The binder covered a largely helical face of a DUF2624 domain-containing protein from Bacillaceae (the sequence may be one domain of it). This surface combines a hydrophobic stretch near the N-terminus with a neighboring patch of mixed polar and nonpolar side chains. All structures were modelled, and each mutation's effect on binding was computed rather than measured.

Target sequence: MNPFLHQMINHKLNNLSAEELIAMASQYNIQITTSQAKQVIRILQQEKIDVADIQQRERLIRQIETVVGPQVAQTVKKMILSILRS

Starting binder: QETERERNERNREFLEFFVPFAEDFARSPKSIEEAVKELSIAFFLLNSADLASRELIREIIRALEALLARIDPKYPEAKKIIRDQIRKLRKRLA

This is the structural model for those sequences.
Amino acid sequence: MNPFLHQMINHKLNNLSAEELIAMASQYNIQITTSQAKQVIRILQQEKIDVADIQQRERLIRQIETVVGPQVAQTVKKMILSILRS
Amino acid sequence: QETERERNERNREFLEFFVPFAEDFARSPKSIEEAVKELSIAFFLLNSADLASRELIREIIRALEALLARIDPKYPEAKKIIRDQIRKLRKRLA
Repeated sequence: MNPFLHQMINHKLNNLSAEELIAMASQYNIQITTSQAKQVIRILQQEKIDVADIQQRERLIRQIETVVGPQVAQTVKKMILSILRS
Repeated sequence: QETERERNERNREFLEFFVPFAEDFARSPKSIEEAVKELSIAFFLLNSADLASRELIREIIRALEALLARIDPKYPEAKKIIRDQIRKLRKRLA
């Protein structure tokens, strides 16, 4: 993966706003409420994120699933894996 | 709650990564598949950004125009993706 692209991904995840999360979800035809977005942002803010850290990623996705449900969480997992394969 | 200043600062910081990405992308040899994938990811991140500043949008367009001018002619798909992104950003200024 391009090292600057890796930095862009990590920066985005570590500085994500609820509004940006809603916009990201909308690009995948996923609608989340403002309340859900804020809860997900709180989960992401618990620790410094490195998208390459598999154990961190799996833990955070499980926590996100409790907020947005299993279908949305699976879509997020697939999206992240698709991004990382490049 | 995020203020307008904080949002603009966060978006400015994102742009600081985006410019070096574009420079490295133009220099680095890669397959057409890799090029399309990298641009798709970068533009997904860009399109999700809450860009409030018209000046910031203009800066991004200038960076993309510079990138477009440097792209090897054998990458027509990459050039189209970049042109489409510029068009989207110009619409936001209208």

The binder's first helix lay along target Phe4, Met8 and His11, while its second reached from target Leu5 and Ile83 to Met24 and Tyr28. Every variant was compared with the parent sequence, meaning the best design up to that point.

## Variant 1: D24Y

D24Y, in the first helix, was predicted to be helpful. Aspartate had hydrogen-bonded to target Asn2 and touched Phe4. Tyrosine gave up that bond but rested against both residues and Pro3, and binder Phe21 and Glu38 gained hydrogen bonds to target Asn2. A ring probably suited this exposed, partly hydrophobic corner better than a carboxylate. The variant became the parent sequence.

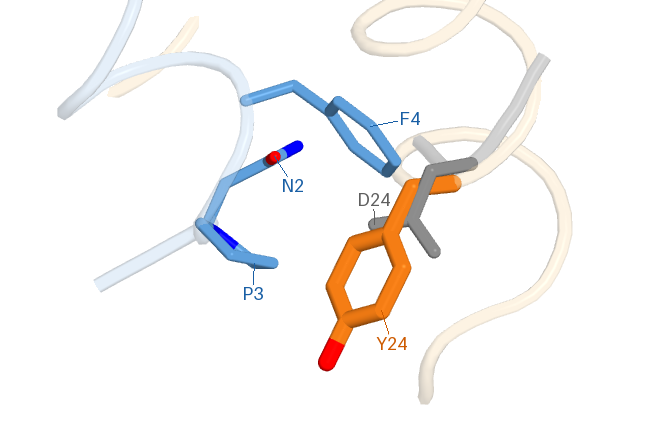
D24Y beside target Asn2, Pro3 and Phe4, with the old side chain gray, the new one orange and target residues blue. The close-ups each come from a single predicted structure, whose polar contacts are dashed; the text counts only contacts that most of the models share.

## Variant 2: K37F

In the second helix, K37F was computed to be unfavorable. Lysine had donated a hydrogen bond to the backbone of target Ser82, which phenylalanine cannot do. The ring's packing against target Ile83 and Ser86 apparently did not make up for it.

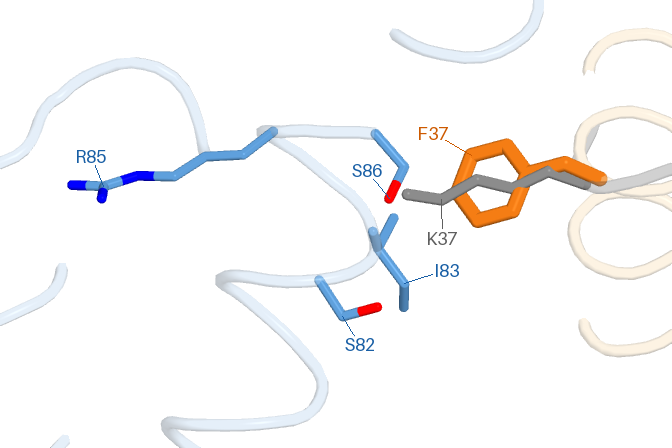
K37F near target Ser82, Ile83 and Ser86.

## Variant 3: F21W

F21W was predicted to be harmless but brought no gain, so it was not kept. Tryptophan preserved the packing against target Asn2, Leu5 and Met8 and reached Phe4, while losing a backbone hydrogen bond with Asn2. The site seemed to have room for a larger aromatic.

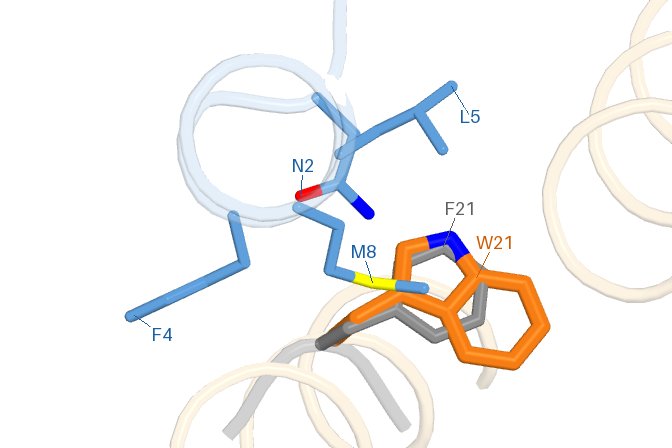
F21W among target Asn2, Phe4, Leu5 and Met8.

## Variant 4: N47Y

The prediction for N47Y, in the second helix, was strongly unfavorable. Asparagine had only grazed target Gln27, whereas tyrosine lay against it. Meanwhile, binder Asp50 lost its backbone hydrogen bond with target Glu20, so the added bulk may have disturbed the adjoining loop.

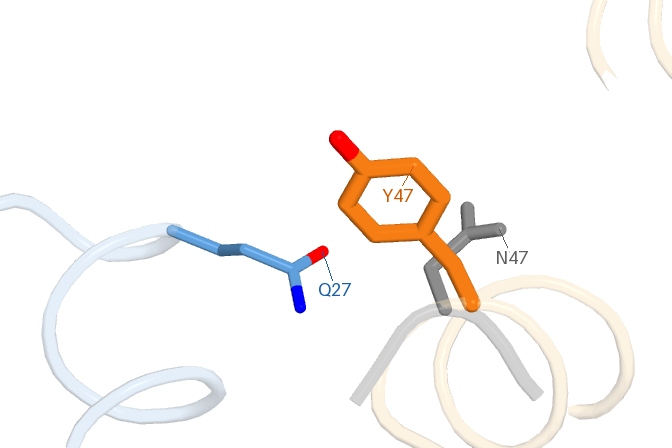
N47Y next to target Gln27.

## Variant 5: D50H

D50H, in that loop, was predicted to be very harmful. Histidine leaned on target Glu19, and the backbone hydrogen bond with Glu20 disappeared. That bond may have helped anchor this end of the binder.

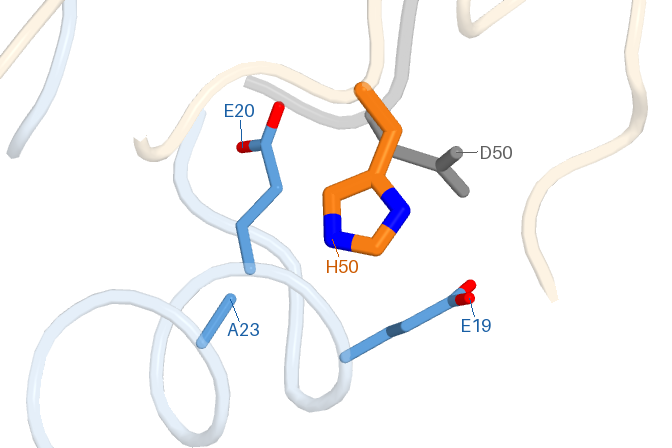
D50H near target Glu19, Glu20 and Ala23.

## Variant 6: E2D, F18L, E38H

Together, E2D, F18L and E38H were computed to be highly unfavorable, and the binder could no longer be placed reliably. Binder Glu2 had been peripheral, but Phe18 had contacted target Met8, and Glu38 had touched target Leu5 and hydrogen-bonded to the Asn2 backbone. No single mutation could be blamed.

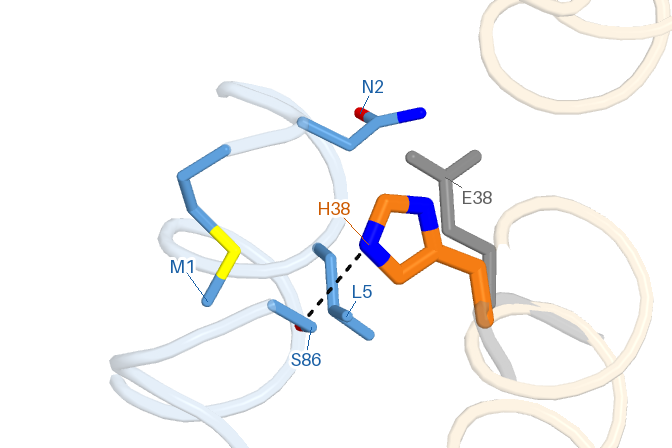
E38H near target Met1, Asn2 and Leu5.

## Variant 7: R10H, F14T, I41E

Combining R10H, F14T and I41E was predicted to be severely harmful, leaving the docking uncertain. Binder Arg10 had formed a salt bridge with target Glu20, and Phe14 had covered target Met8 and Lys12. Binder Ile41 had sat among target Leu5, Ile9 and Ile83, where a charge would probably be costly to bury. Any of these mutations could have contributed.

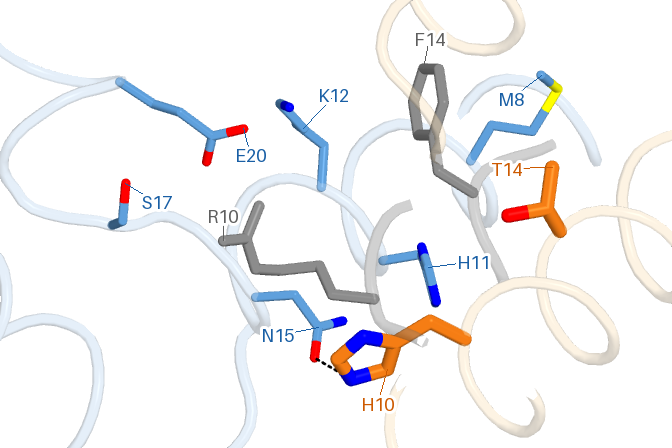
R10H and F14T near target Met8, Lys12, Asn15 and Glu20.

## Variant 8: F21V

F21V was computed to be very unfavorable. Valine touched only target Phe4, giving up Asn2, Leu5 and Met8, and binder residue 41 lost contact with target Ile9. Since tryptophan had been tolerated, the position appeared to need a side chain large enough to fill the space.

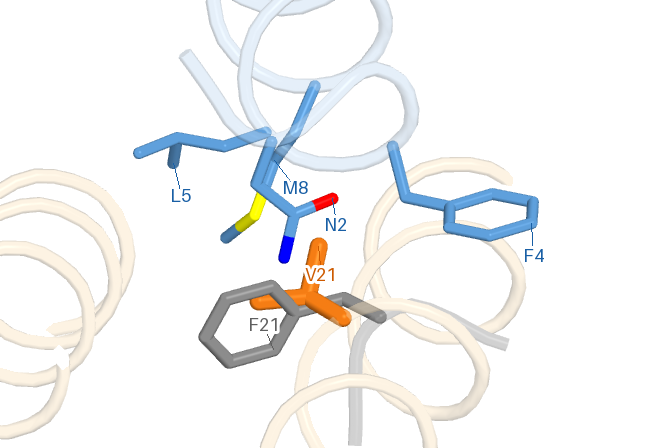
F21V facing target Asn2, Phe4, Leu5 and Met8.

## Variant 9: Y24K, F44Y, A49F

The set Y24K, F44Y and A49F was predicted to be harmful. Lysine kept the same target neighbors as binder Tyr24. Tyrosine at 44 hydrogen-bonded to target Gln27 but left Tyr28, and phenylalanine at loop position 49 reached target His11 and Lys12. Binder Arg10, Phe14 and Phe17 each lost contacts, suggesting that the first helix had shifted.

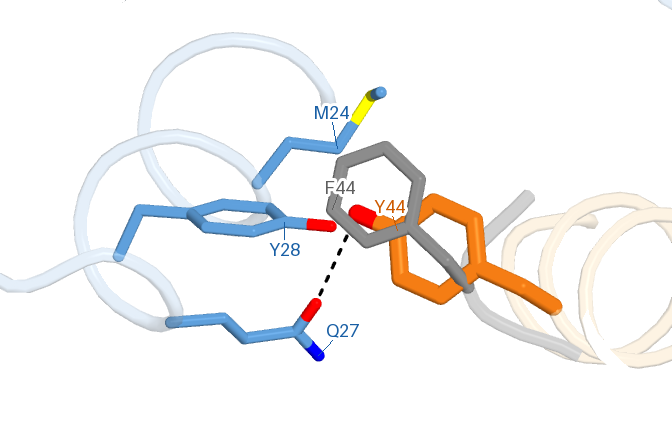
F44Y beside target Met24, Gln27 and Tyr28.

## Variant 10: D50A

D50A was computed to be unfavorable. Alanine made no lasting contact with the target, and the bond with Glu20 was again absent. Because alanine is small, crowding alone seemed an unlikely explanation for the sensitivity of this position.

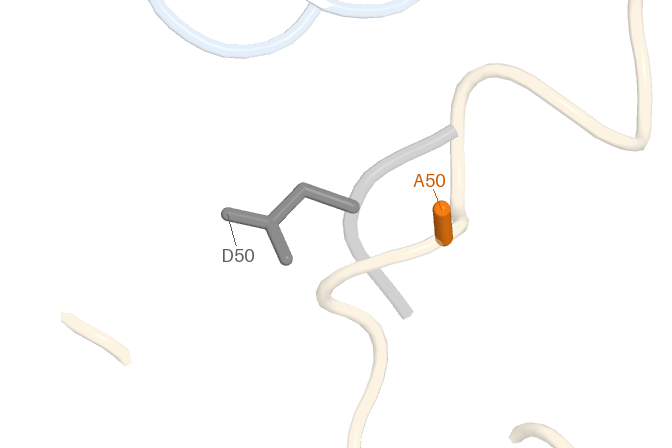
D50A with the old binder laid onto the new pose and no target residue close enough to draw.

## Variant 11: F44H

For F44H, the predicted effect was very harmful. Phenylalanine had nestled against target Met24, Gln27 and Tyr28, but histidine only brushed Gln27. Binder Phe14 and Phe17 lost packing too. The smaller, more polar ring was presumably a poor match for the methionine and tyrosine.

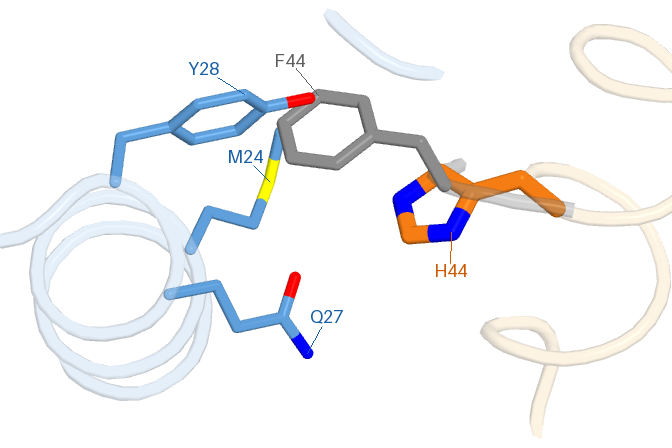
F44H facing target Met24, Gln27 and Tyr28.

## Variant 12: F17L

F17L, in the first helix, was computed to be favorable and gave the next parent sequence. Leucine touched target Gln7, Met8 and His11 just as phenylalanine had, so the contacts did not explain the gain. A closer fit or leucine's strong helix preference might have contributed.

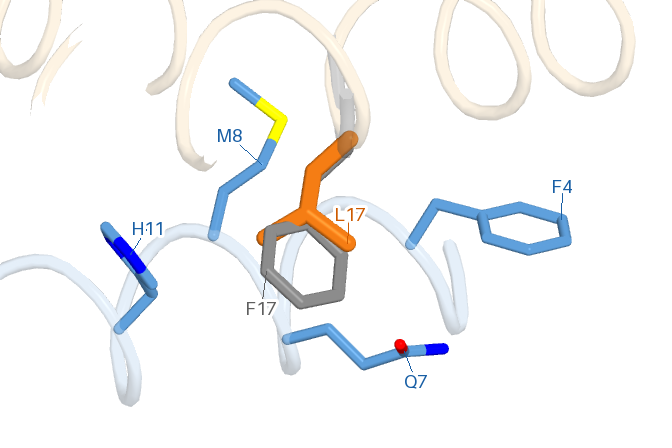
F17L against target Gln7, Met8 and His11.

## Variant 13: D50K

D50K was predicted to be harmful. Aspartate had sat near the like charge of target Glu19, and lysine turned that repulsion into a salt bridge. However, the backbone hydrogen bond with target Glu20 vanished, as it had with histidine and alanine. The local geometry evidently mattered more than charge pairing.

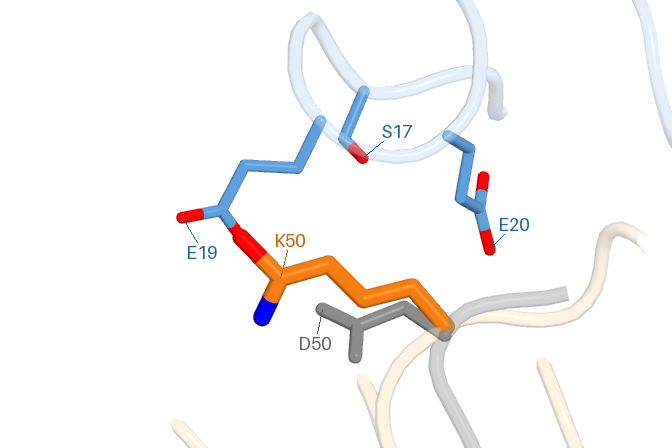
D50K near target Ser17, Glu19 and Glu20.

## Variant 14: P20K, I41V, L51I

P20K, I41V and L51I were jointly predicted to be helpful, and all three entered the parent sequence. Lysine touched target Phe4 as proline had, and valine retained target Leu5, Ile9 and Ile83. Loop position 51 stayed clear of the target, while binder Ser48 gained a hydrogen bond to target Gln27. Removing a proline may have steadied the first helix, but no mutation's share was isolated.

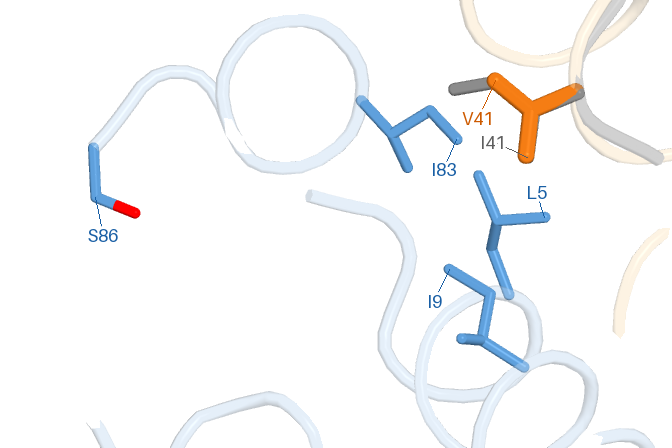
I41V among target Leu5, Ile9 and Ile83.

## Variant 15: L17I, K37A, F44L

With L17I, K37A and F44L, the computed result was strongly unfavorable. Isoleucine kept leucine's contacts and added target Phe4. Alanine lost the bond to target Ser82, and leucine at 44 held only target Tyr28. The losses at 37 and 44 echoed earlier single mutations, though their effects could not be separated here.

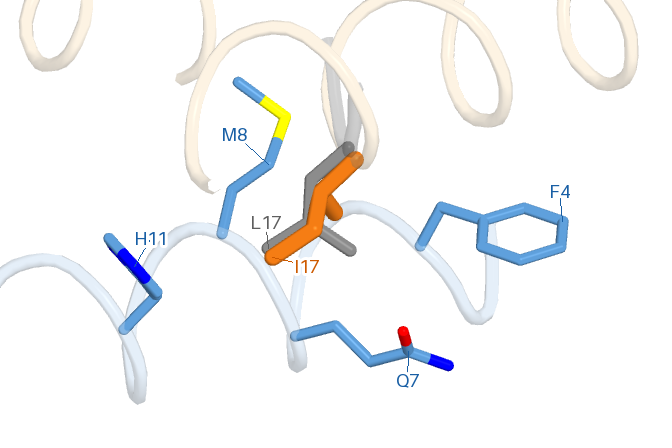
L17I beside target Phe4, Gln7, Met8 and His11.

## Variant 16: R10Q, L17Y, F44T

R10Q, L17Y and F44T were predicted to be very harmful as a group. Glutamine traded the salt bridge with target Glu20 for hydrogen bonds to His11 and Asn15, although binder Arg7 took over the bridge. Tyrosine kept leucine's neighbors. Threonine hydrogen-bonded to target Gln27 and Tyr28 but left Met24, so polar contacts may have been a poor exchange for hydrophobic cover.

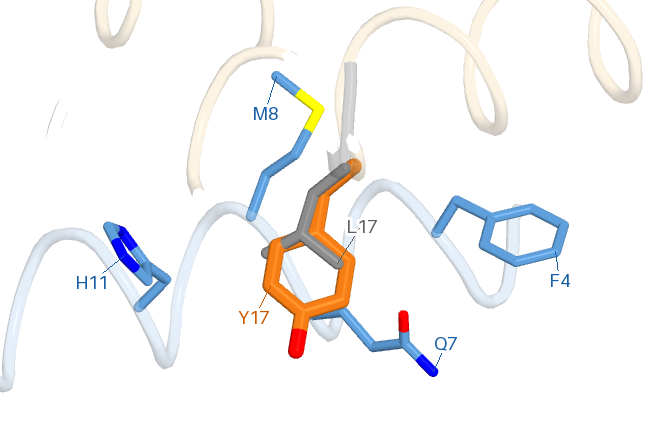
L17Y beside target Gln7, Met8 and His11.

## Variant 17: F21W, E33Q, A49R

The combination of F21W, E33Q and A49R was computed to be highly unfavorable. Tryptophan again added target Phe4, and binder position 33 made no persistent contact. Arginine at 49 brought a positive charge close to target Lys12, which lost its packing with binder Phe14. As F21W alone had been neutral in an earlier parent sequence, that repulsion was a plausible but unproven cause.

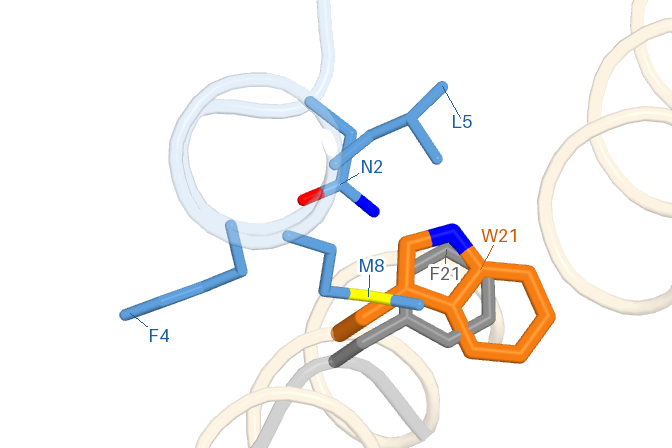
F21W among target Asn2, Phe4, Leu5 and Met8.

## The resulting design

Variant 14 was the best overall, carrying D24Y, F17L, P20K, I41V and L51I. It was predicted to be far more favorable than the starting binder, with a confidently modelled interface.

Final binder: QETERERNERNREFLELFVKFAEYFARSPKSIEEAVKELSVAFFLLNSADIASRELIREIIRALEALLARIDPKYPEAKKIIRDQIRKLRKRLA

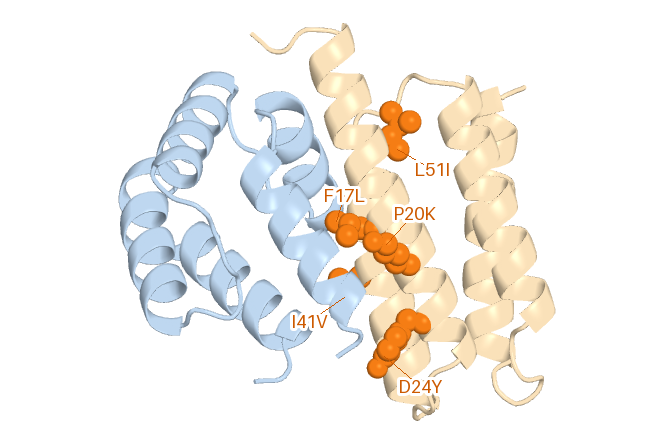
The final complex, with the target pale blue, the binder pale orange and the side chains that differ from the start as orange spheres.

The predictions favored hydrophobic cover of the target's N-terminal stretch: a large aromatic at binder position 21 against target Leu5 and Met8, tyrosine at 24 over Pro3 and Phe4, and leucine at 17 beside Met8 and His11. Binder Phe14, Phe18, Val41 and Leu45 completed this core, though none was tested alone. On the neighboring patch, they favored phenylalanine at 44 against target Met24 and Tyr28.

Around the edges, the preferred polar residues were binder Lys37, bonded to the target Ser82 backbone, and Asp50, beside target Glu20. Binder Arg10 and Glu38 also kept polar contacts in the best design. The predictions argued against a small residue at 21, a smaller or more polar one at 44, tyrosine at 47 and replacing Asp50, even to gain a salt bridge. More tentatively, they discouraged a buried charge at 41 and a positive one at 49.